Reshaping a helical minibinder for a WYL domain protein

The starting design is a 72-residue minibinder with two helices, set against a sheet of strands in a WYL domain-containing protein from Enterobacterales. Structures and outcomes alike are computed rather than measured, so every binding effect here is a prediction.

Target sequence: MSILNVLSDAILSQKKVNFNYKDKEFRAVEAYRLVNDKGLWYLAASHNSTLKSFVISSVKDVCVSNIAFSILPEINEKIEKTDGIWYGEDLIEVLISVSAHVAPWFTRRHLLPRQEIIHTSWNGDLLIISRVAHTNQIIPLMKYWMPDIEVIRPLSVRQQLTEDIQSALKRYTQPSNAP

Starting binder: PSEEERKKILKKIKILLWVIEYLSEQLGKKVQKFIENLGAKDEKITIKQMKQMYKDILKFQKEVDEALEQLQ

This is the structural model for those sequences.
């Protein structure tokens, strides 16, 4: 019986499952849903009361237990409201300042991943939180809107952009003969 | 509160601290620039200039309050 068939049965019967995942043992996993995202199958499941996603290709040795679990509506809602398979626990929050003269672009549309405008200053500048699974999802957008957008936090992302800007400036202004 | 709710609260507190820190830095820059301009001109602070500085501090307090309300 395929791993997908075994997990589908466990989901329908509301029985906890045990399996190995990337060389770790997971026990008493509450399987909620199988999700296809960009051609890959994932299991959306609760483990230790935390909603996680497991890529099916890395799931091994699945065993369905006789222990039942009750579906929690808040977990179902989280799965249904999430775009993709990233359920919020692993997201990086990025605090961003947007200058007033480009602010209408951001108030009219969501241009940044999971964009949340948290403050509008009296001069029209915006403070925005964006949430990403990896900083490479946000850094190109910061470069696109430069100089009208600025990463404030986390400092690691701010530092990476600073280094990129310094390198770019050096390339545009460096003399033809290196020292 | 659940472990999940505690994590959400801590993330909100983190963001709040980031905002407060940023707005405080912006106010500090404005105050420093004002002081430097006074020293460069070698003139006494007038009552009008002191009133303007007080208004700028009140704007900062209002911006912090608004940011706190938006994070609720």
């Amino acid at each position: 019986m395929s791993i997908l068939n075994v997990l589908s049965d466990a989901i329908l019967s509301q029985k906890k499952v045990n399996f190995n995942y990337k060389d770790k043992e997971f026990r008493a996993v509450e399987a909620y849903r199988l999700v296809n995202d960009k051609g890959l199958w994932y299991l959306a499941a609760s483990h230790n009361s935390t909603l996680k996603s497991f890529v099916i290709s890395s799931v091994k040795d699945v065993c369905v237990s006789n222990i039942a679990f009750s579906i929690l509506p808040e977990i179902n809602e989280k799965i249904e409201k999430t775009d993709g398979i990233w359920y919020g626990e692993d997201l990086i929050e990025v605090l961003i300042s947007v200058s007033a003269h480009v602010a209408p672009w951001f108030t009219r549309r969501h241009l940044l991943p999971r964009q949340e405008i948290i403050h509008t200053s009296w001069n029209g500048d915006l403070l925005i939180i964006s949430r990403v699974a990896h900083t490479n999802q946000i850094i190109p957008l910061m470069k696109y809107w430069m100089p009208d957008i600025e990463v404030i936090r986390p400092l690691s992302v701010r530092q990476q952009l600073t280094e990129d800007i310094q390198s770019a400036l050096k390339r545009y202004t460096q003399p033809s003969n290196a020292p | 509160p659940s472990e999940e709710e505690r994590k959400k609260i801590l993330k909100k507190i983190k963001i709040l601290l980031w905002v407060i820190e940023y707005l405080s830095e912006q106010l500090g820059k404005k105050v420093q620039k004002f002081i430097e301009n006074l020293g460069a001109k070698d003139e006494k602070i007038t009552i009008k200039q002191m009133k303007q500085m007080y208004k700028d501090i009140l704007k900062f307090q209002k911006e912090v309050d608004e940011a706190l309300e938006q994070l609720q």

The first helix makes most of the contact. Its Ile15, Trp18, Val19 and Tyr22 cover a largely nonpolar target patch that includes Leu95, Leu127, Ile129 and Ile152. Binder Lys14 forms a salt bridge with target Glu93, as binder Glu21 and Glu25 do with target Arg153. From the second helix, Glu63 rests on target His119.

Each candidate makes replacements in the baseline, the best binder so far, and is compared with it.

Problem: Binder Leu71, at the end of the second helix, has no steady target contact. Does Leu71 to Trp tend to improve or spoil predicted binding?

Solution: It seems to do neither, so the baseline stays. The tryptophan reaches target Ile118, and binder Glu63 meets target Ser121 and Trp122, but these contacts apparently add little.

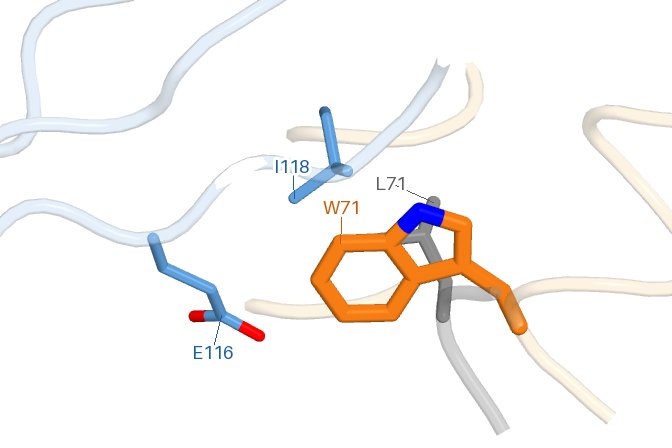
Leu71 to Trp near target Glu116 and Ile118, with the old side chain gray, the new one orange and target residues blue. The close-ups each come from a single predicted structure, whose polar contacts are dashed; only those that persist from model to model count as bonds in the text.

Problem: Binder Ile15 lies against target Glu93 and Ile129, and binder Glu63 against target His119. Is Ile15 to Ala with Glu63 to Asp predicted to outperform the baseline?

Solution: No, it underperforms and is dropped. The model cannot place the binder reliably. Alanine may leave a gap over the target's nonpolar patch, though either replacement could be responsible.

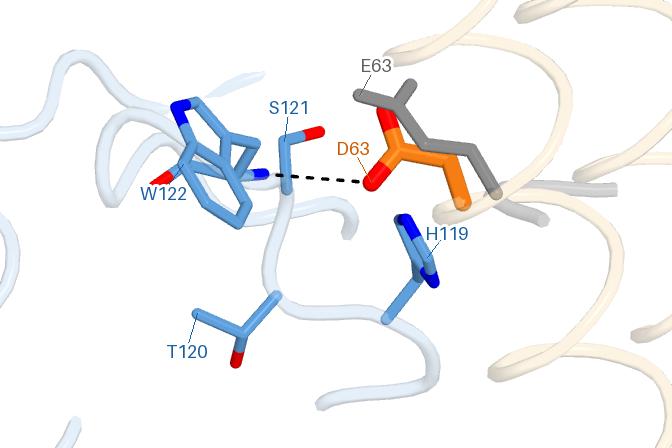
Glu63 to Asp near target His119, Thr120, Ser121 and Trp122.

Problem: Is modelled binding worse or better with Leu71 to Ile, where the leucine makes no lasting contact?

Solution: Neither, and Leu71 stays. Isoleucine also finds no partner, and binder Val19 slips off target Leu127. This end of the helix seems to matter little.

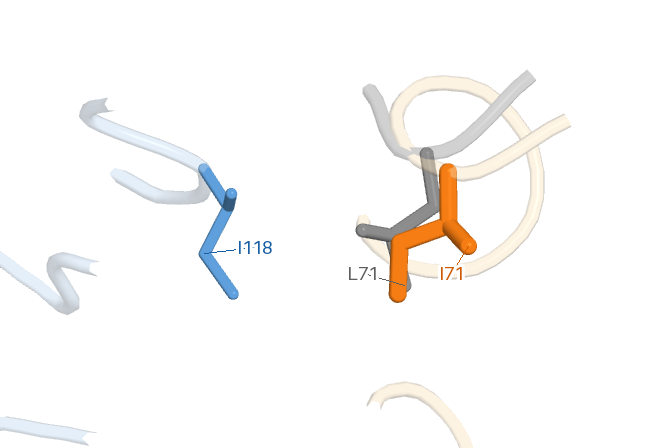
Leu71 to Ile near target Ile118.

Problem: Binder Glu4, early in the first helix, grazes target Ser49, while binder Trp18 spans target Glu93, Leu95, Arg153 and Pro154. Does Glu4 to Tyr with Trp18 to Gln weaken or strengthen the predicted association?

Solution: It weakens it greatly, and both are discarded. No dependable pose emerges. Trading a broad aromatic ring for a smaller polar group is the likelier cause, although the pair does not isolate it.

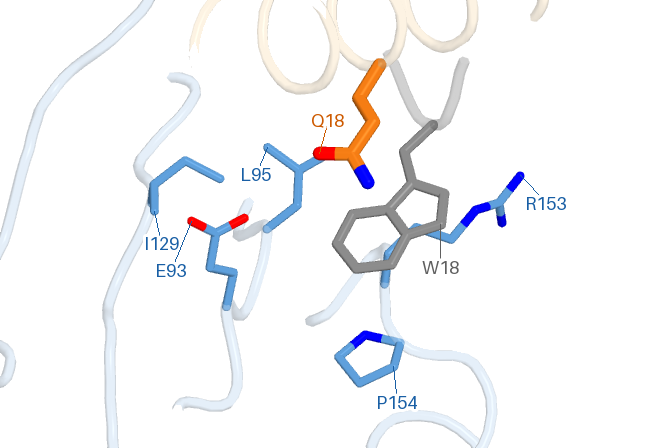
Trp18 to Gln near target Glu93, Leu95, Ile129, Arg153 and Pro154.

Problem: Is Glu63 to Asp alone, shortening the side chain that rests on target His119, predicted to give the better binder?

Solution: No, it is comparable, and the baseline holds. Asp63 keeps the contact, and both it and binder Glu66 hydrogen-bond to target His119. This points to Ile15 to Ala as the costly half of the earlier pair.

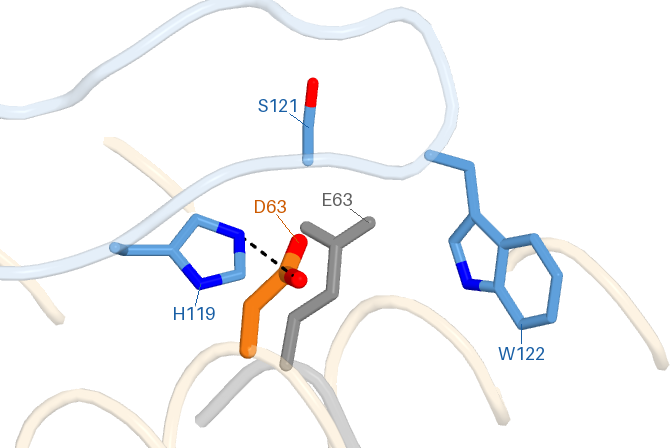
Glu63 to Asp near target His119, Ser121 and Trp122.

Problem: Binder Gln70, late in the second helix, only brushes target Ile118. Does Gln70 to Leu tend to improve or spoil computed binding?

Solution: Apparently neither, so it is not kept. Leucine suits an isoleucine partner chemically, but it too only skims the target.

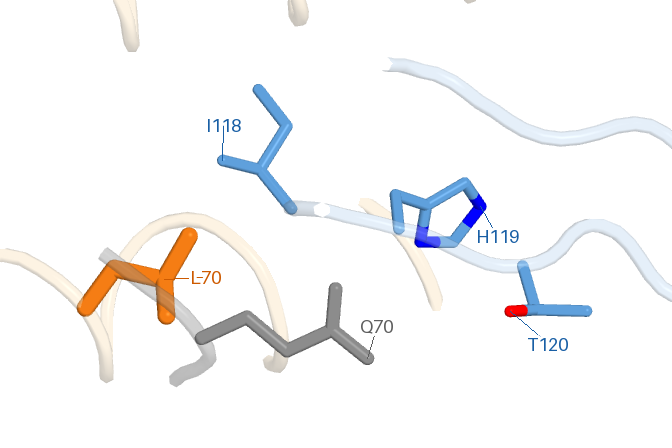
Gln70 to Leu near target Ile118, His119 and Thr120.

Problem: Binder Tyr22 covers target Leu127 and Ile152, and binder Glu63 leans on target His119. Should we expect Tyr22 to Asn with Glu63 to Phe to outperform the baseline?

Solution: No, it is predicted to do far worse and is set aside. The binder's placement becomes uncertain. Asparagine probably cannot cover those nonpolar side chains, and phenylalanine may fit poorly too.

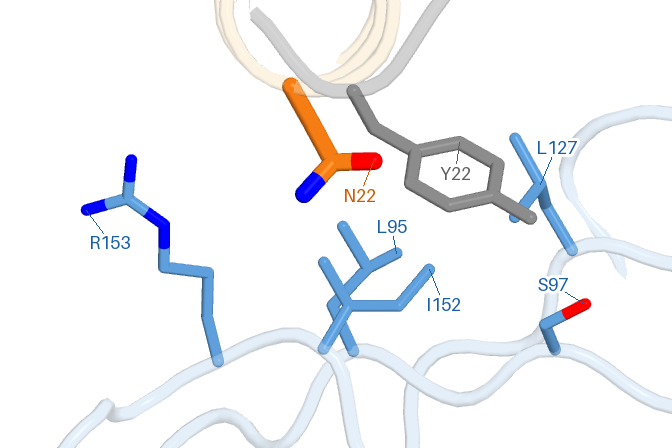
Tyr22 to Asn near target Leu95, Ser97, Leu127, Ile152 and Arg153.

Problem: In the second helix, Phe60 has no steady partner and Gln70 grazes target Ile118. Is predicted binding worse or better with Phe60 to Tyr and Gln70 to Met?

Solution: Better, and this becomes the baseline. Tyr60 packs against target Trp122, while Met70 makes no lasting contact. Binder Glu63 gains hydrogen bonds to target Ser121 and the backbone of Trp122. The helix seems better seated, though neither replacement can take sole credit.

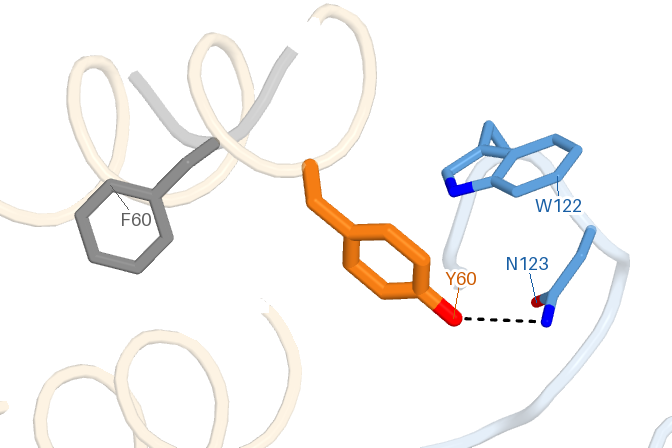
Phe60 to Tyr near target Trp122 and Asn123.

Problem: Binder Glu63 now hydrogen-bonds to target His119, Ser121 and the Trp122 backbone. Does Glu63 to Gly weaken or strengthen the modelled association?

Solution: It weakens it, so Glu63 stays. Glycine hardly reaches target His119, and new contacts from binder Lys11, Trp18 and Lys59 do not compensate. The lost hydrogen bonds and glycine's tendency to loosen helices are both plausible causes.

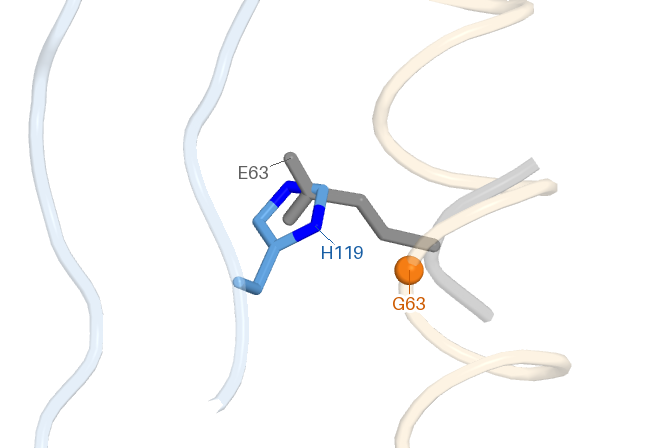
Glu63 to Gly near target His119, with the old binder laid onto the new pose.

Problem: Binder Lys44, near the start of the second helix, has no stable target contact. Is the Lys44 to Gly candidate predicted to be the better binder?

Solution: Yes, and it is the new baseline. Gly44 has no partner either, but the interface shifts. Binder Gln49 and Met53 take over target Trp122 from binder Lys59 and Tyr60, and binder Asp56 meets target His119. Binder Tyr22 loses a hydrogen bond to target Ser97. Glycine may ease the turn between the helices, letting the second settle differently.

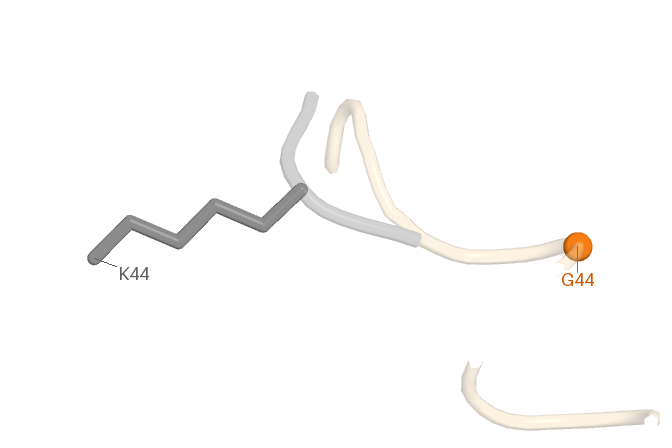
Lys44 to Gly, with the old binder laid onto the new pose and no target residue close enough to draw.

Problem: At opposite ends of the first helix, Lys7 skims target Glu89 and Lys30 skims target Trp122. Does Lys7 to Arg with Lys30 to Pro tend to improve or spoil predicted binding?

Solution: It seems to do neither, and the baseline stands. Arg7 remains marginal, Pro30 has no steady contact, and binder Ile45 reaches target Trp122. Both lysines look peripheral.

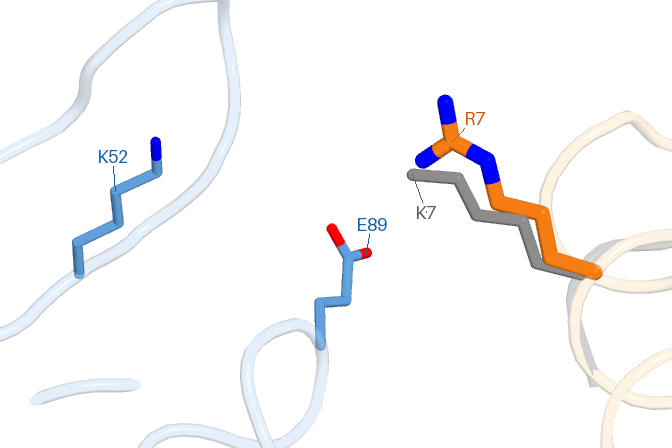
Lys7 to Arg near target Lys52 and Glu89.

Problem: Binder Glu4 now sits close to target Glu89, another negative charge. Is Glu4 to Ser predicted to outperform the baseline?

Solution: No, it is on par and is not adopted. Serine trades the repulsion for a hydrogen bond to target Glu89, which may be worth little if water surrounds it.

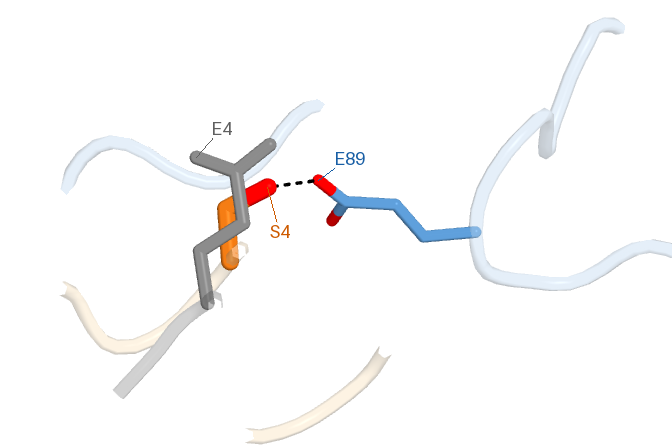
Glu4 to Ser near target Glu89.

Problem: Binder Val19 nestles against target Leu95, Ile118 and Leu127, and binder Leu23, a turn along, against target His119. Is computed binding worse or better with Val19 to Phe and Leu23 to Phe?

Solution: Much worse, so neither is kept. Phe19 loses target Leu127, which Phe23 picks up. Binder Met53 and Asp56 lose their partners, and binder Tyr60 loses its hydrogen bond to the target's Ile118 backbone. The added bulk probably pushes the second helix away.

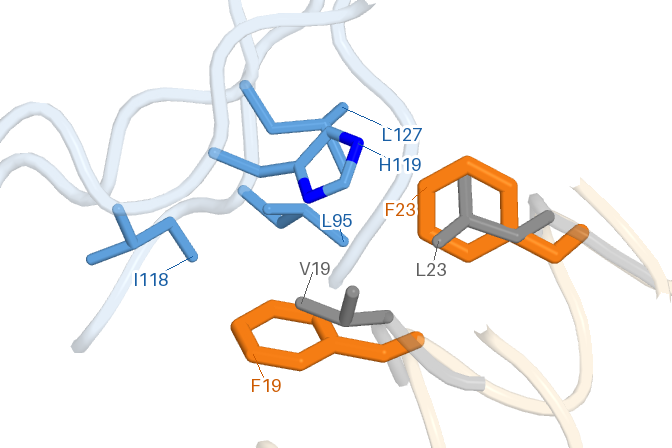
Val19 to Phe and Leu23 to Phe near target Leu95, Ile118, His119 and Leu127.

Problem: Binder Lys30 brushes target Trp122, while binder Tyr60 rests on target His119 and hydrogen-bonds to it and the Ile118 backbone. Does Lys30 to Glu with Tyr60 to Leu weaken or strengthen the predicted association?

Solution: It weakens it, and the baseline stays. Glu30 and binder Ile45 reach target Trp122, but Leu60 has no steady contact and binder Val19 leaves target Ile118 and Leu127. Losing tyrosine's ring and hydroxyl is the likelier cause, though it is not tested alone.

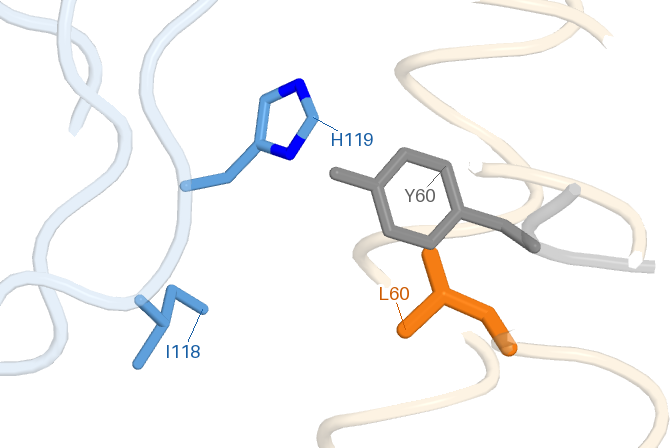
Tyr60 to Leu near target Ile118 and His119.

Problem: Is Glu4 to Ile, removing the acid beside target Glu89, predicted to give the better binder?

Solution: No, it is comparable, and Glu4 remains. Isoleucine makes no lasting contact. As with serine, the result suggests that the repulsion costs little.

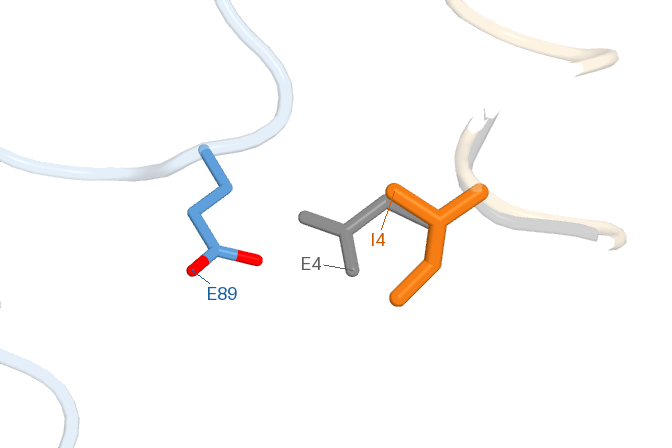
Glu4 to Ile near target Glu89.

Problem: Binder Ile35, late in the first helix, has no steady target partner. Does Ile35 to Leu tend to improve or spoil modelled binding?

Solution: It tends to improve it, and the candidate becomes the baseline. Leu35 has no partner either, so the contacts do not explain the gain. Leucine's greater preference for helices might help.

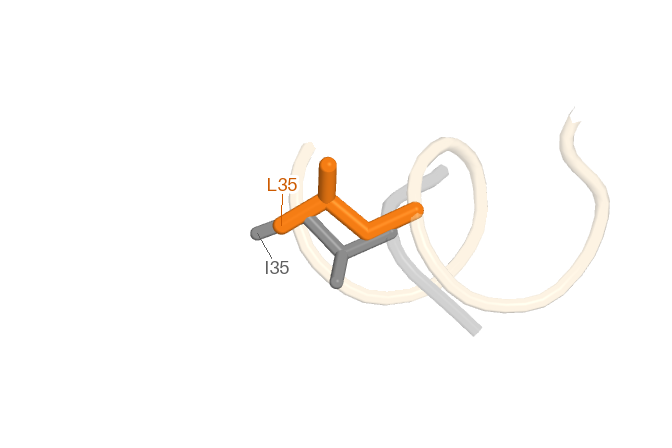
Ile35 to Leu, with no target residue close enough to draw.

Problem: Binder Gln26, in the first helix, makes no lasting target contact. Is Gln26 to Lys predicted to outperform the baseline?

Solution: No, it is on par and is left out. Lysine also stays clear of the target, and binder Tyr22 regains its hydrogen bond to target Ser97 without evident benefit.

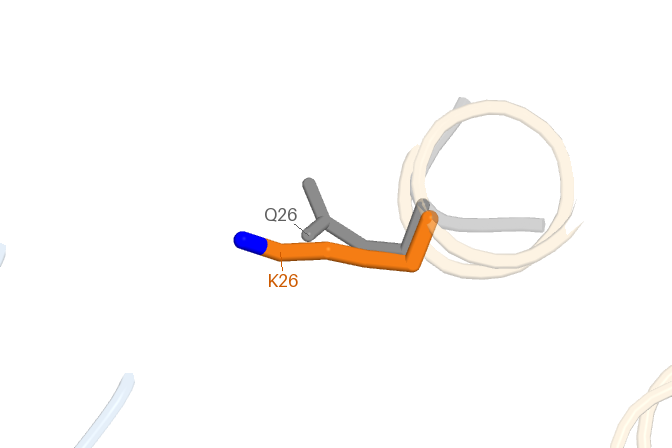
Gln26 to Lys, with no target residue close enough to draw.

The best design overall carries Ile35 to Leu, Lys44 to Gly, Phe60 to Tyr and Gln70 to Met. It is predicted to bind far better than the start, with a confidently modelled interface.

Final binder: PSEEERKKILKKIKILLWVIEYLSEQLGKKVQKFLENLGAKDEGITIKQMKQMYKDILKYQKEVDEALEMLQ

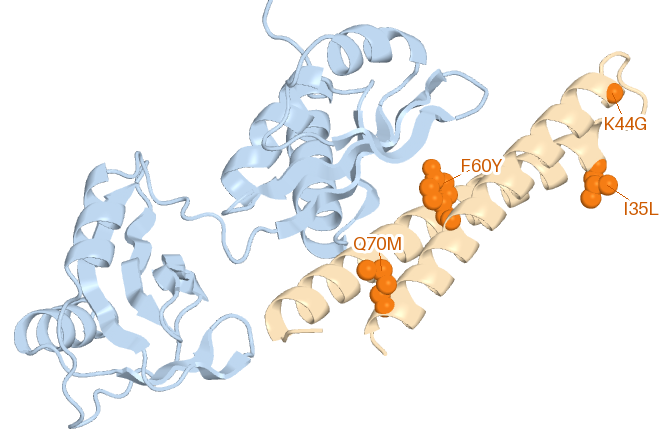
The whole final complex, with the target pale blue, the binder pale orange and side chains that differ from the start as orange spheres.

The predictions favor a first helix that fits the target's nonpolar patch closely: Ile15 over target Ile129, aromatic Trp18 over target Leu95 and Arg153, and aromatic Tyr22 over target Leu127 and Ile152, with modestly sized Val19 and Leu23 alongside. At the edges, positive Lys14 and negative Glu21 complement target Glu93 and Arg153.

On the second helix, they favor Tyr60, whose ring and hydroxyl suit target His119 and the Ile118 backbone, supported by Asp56 on target His119 and by Gln49 and Met53 on target Trp122. Away from the interface, Gly44 and Leu35 are preferred, while the single replacements at binder positions 4, 26, 70 and 71 change little.

The predictions argue against glycine at binder position 63. On evidence from paired replacements, they also argue against shrinking positions 15, 18 or 22, putting phenylalanine at both 19 and 23, and giving up Tyr60.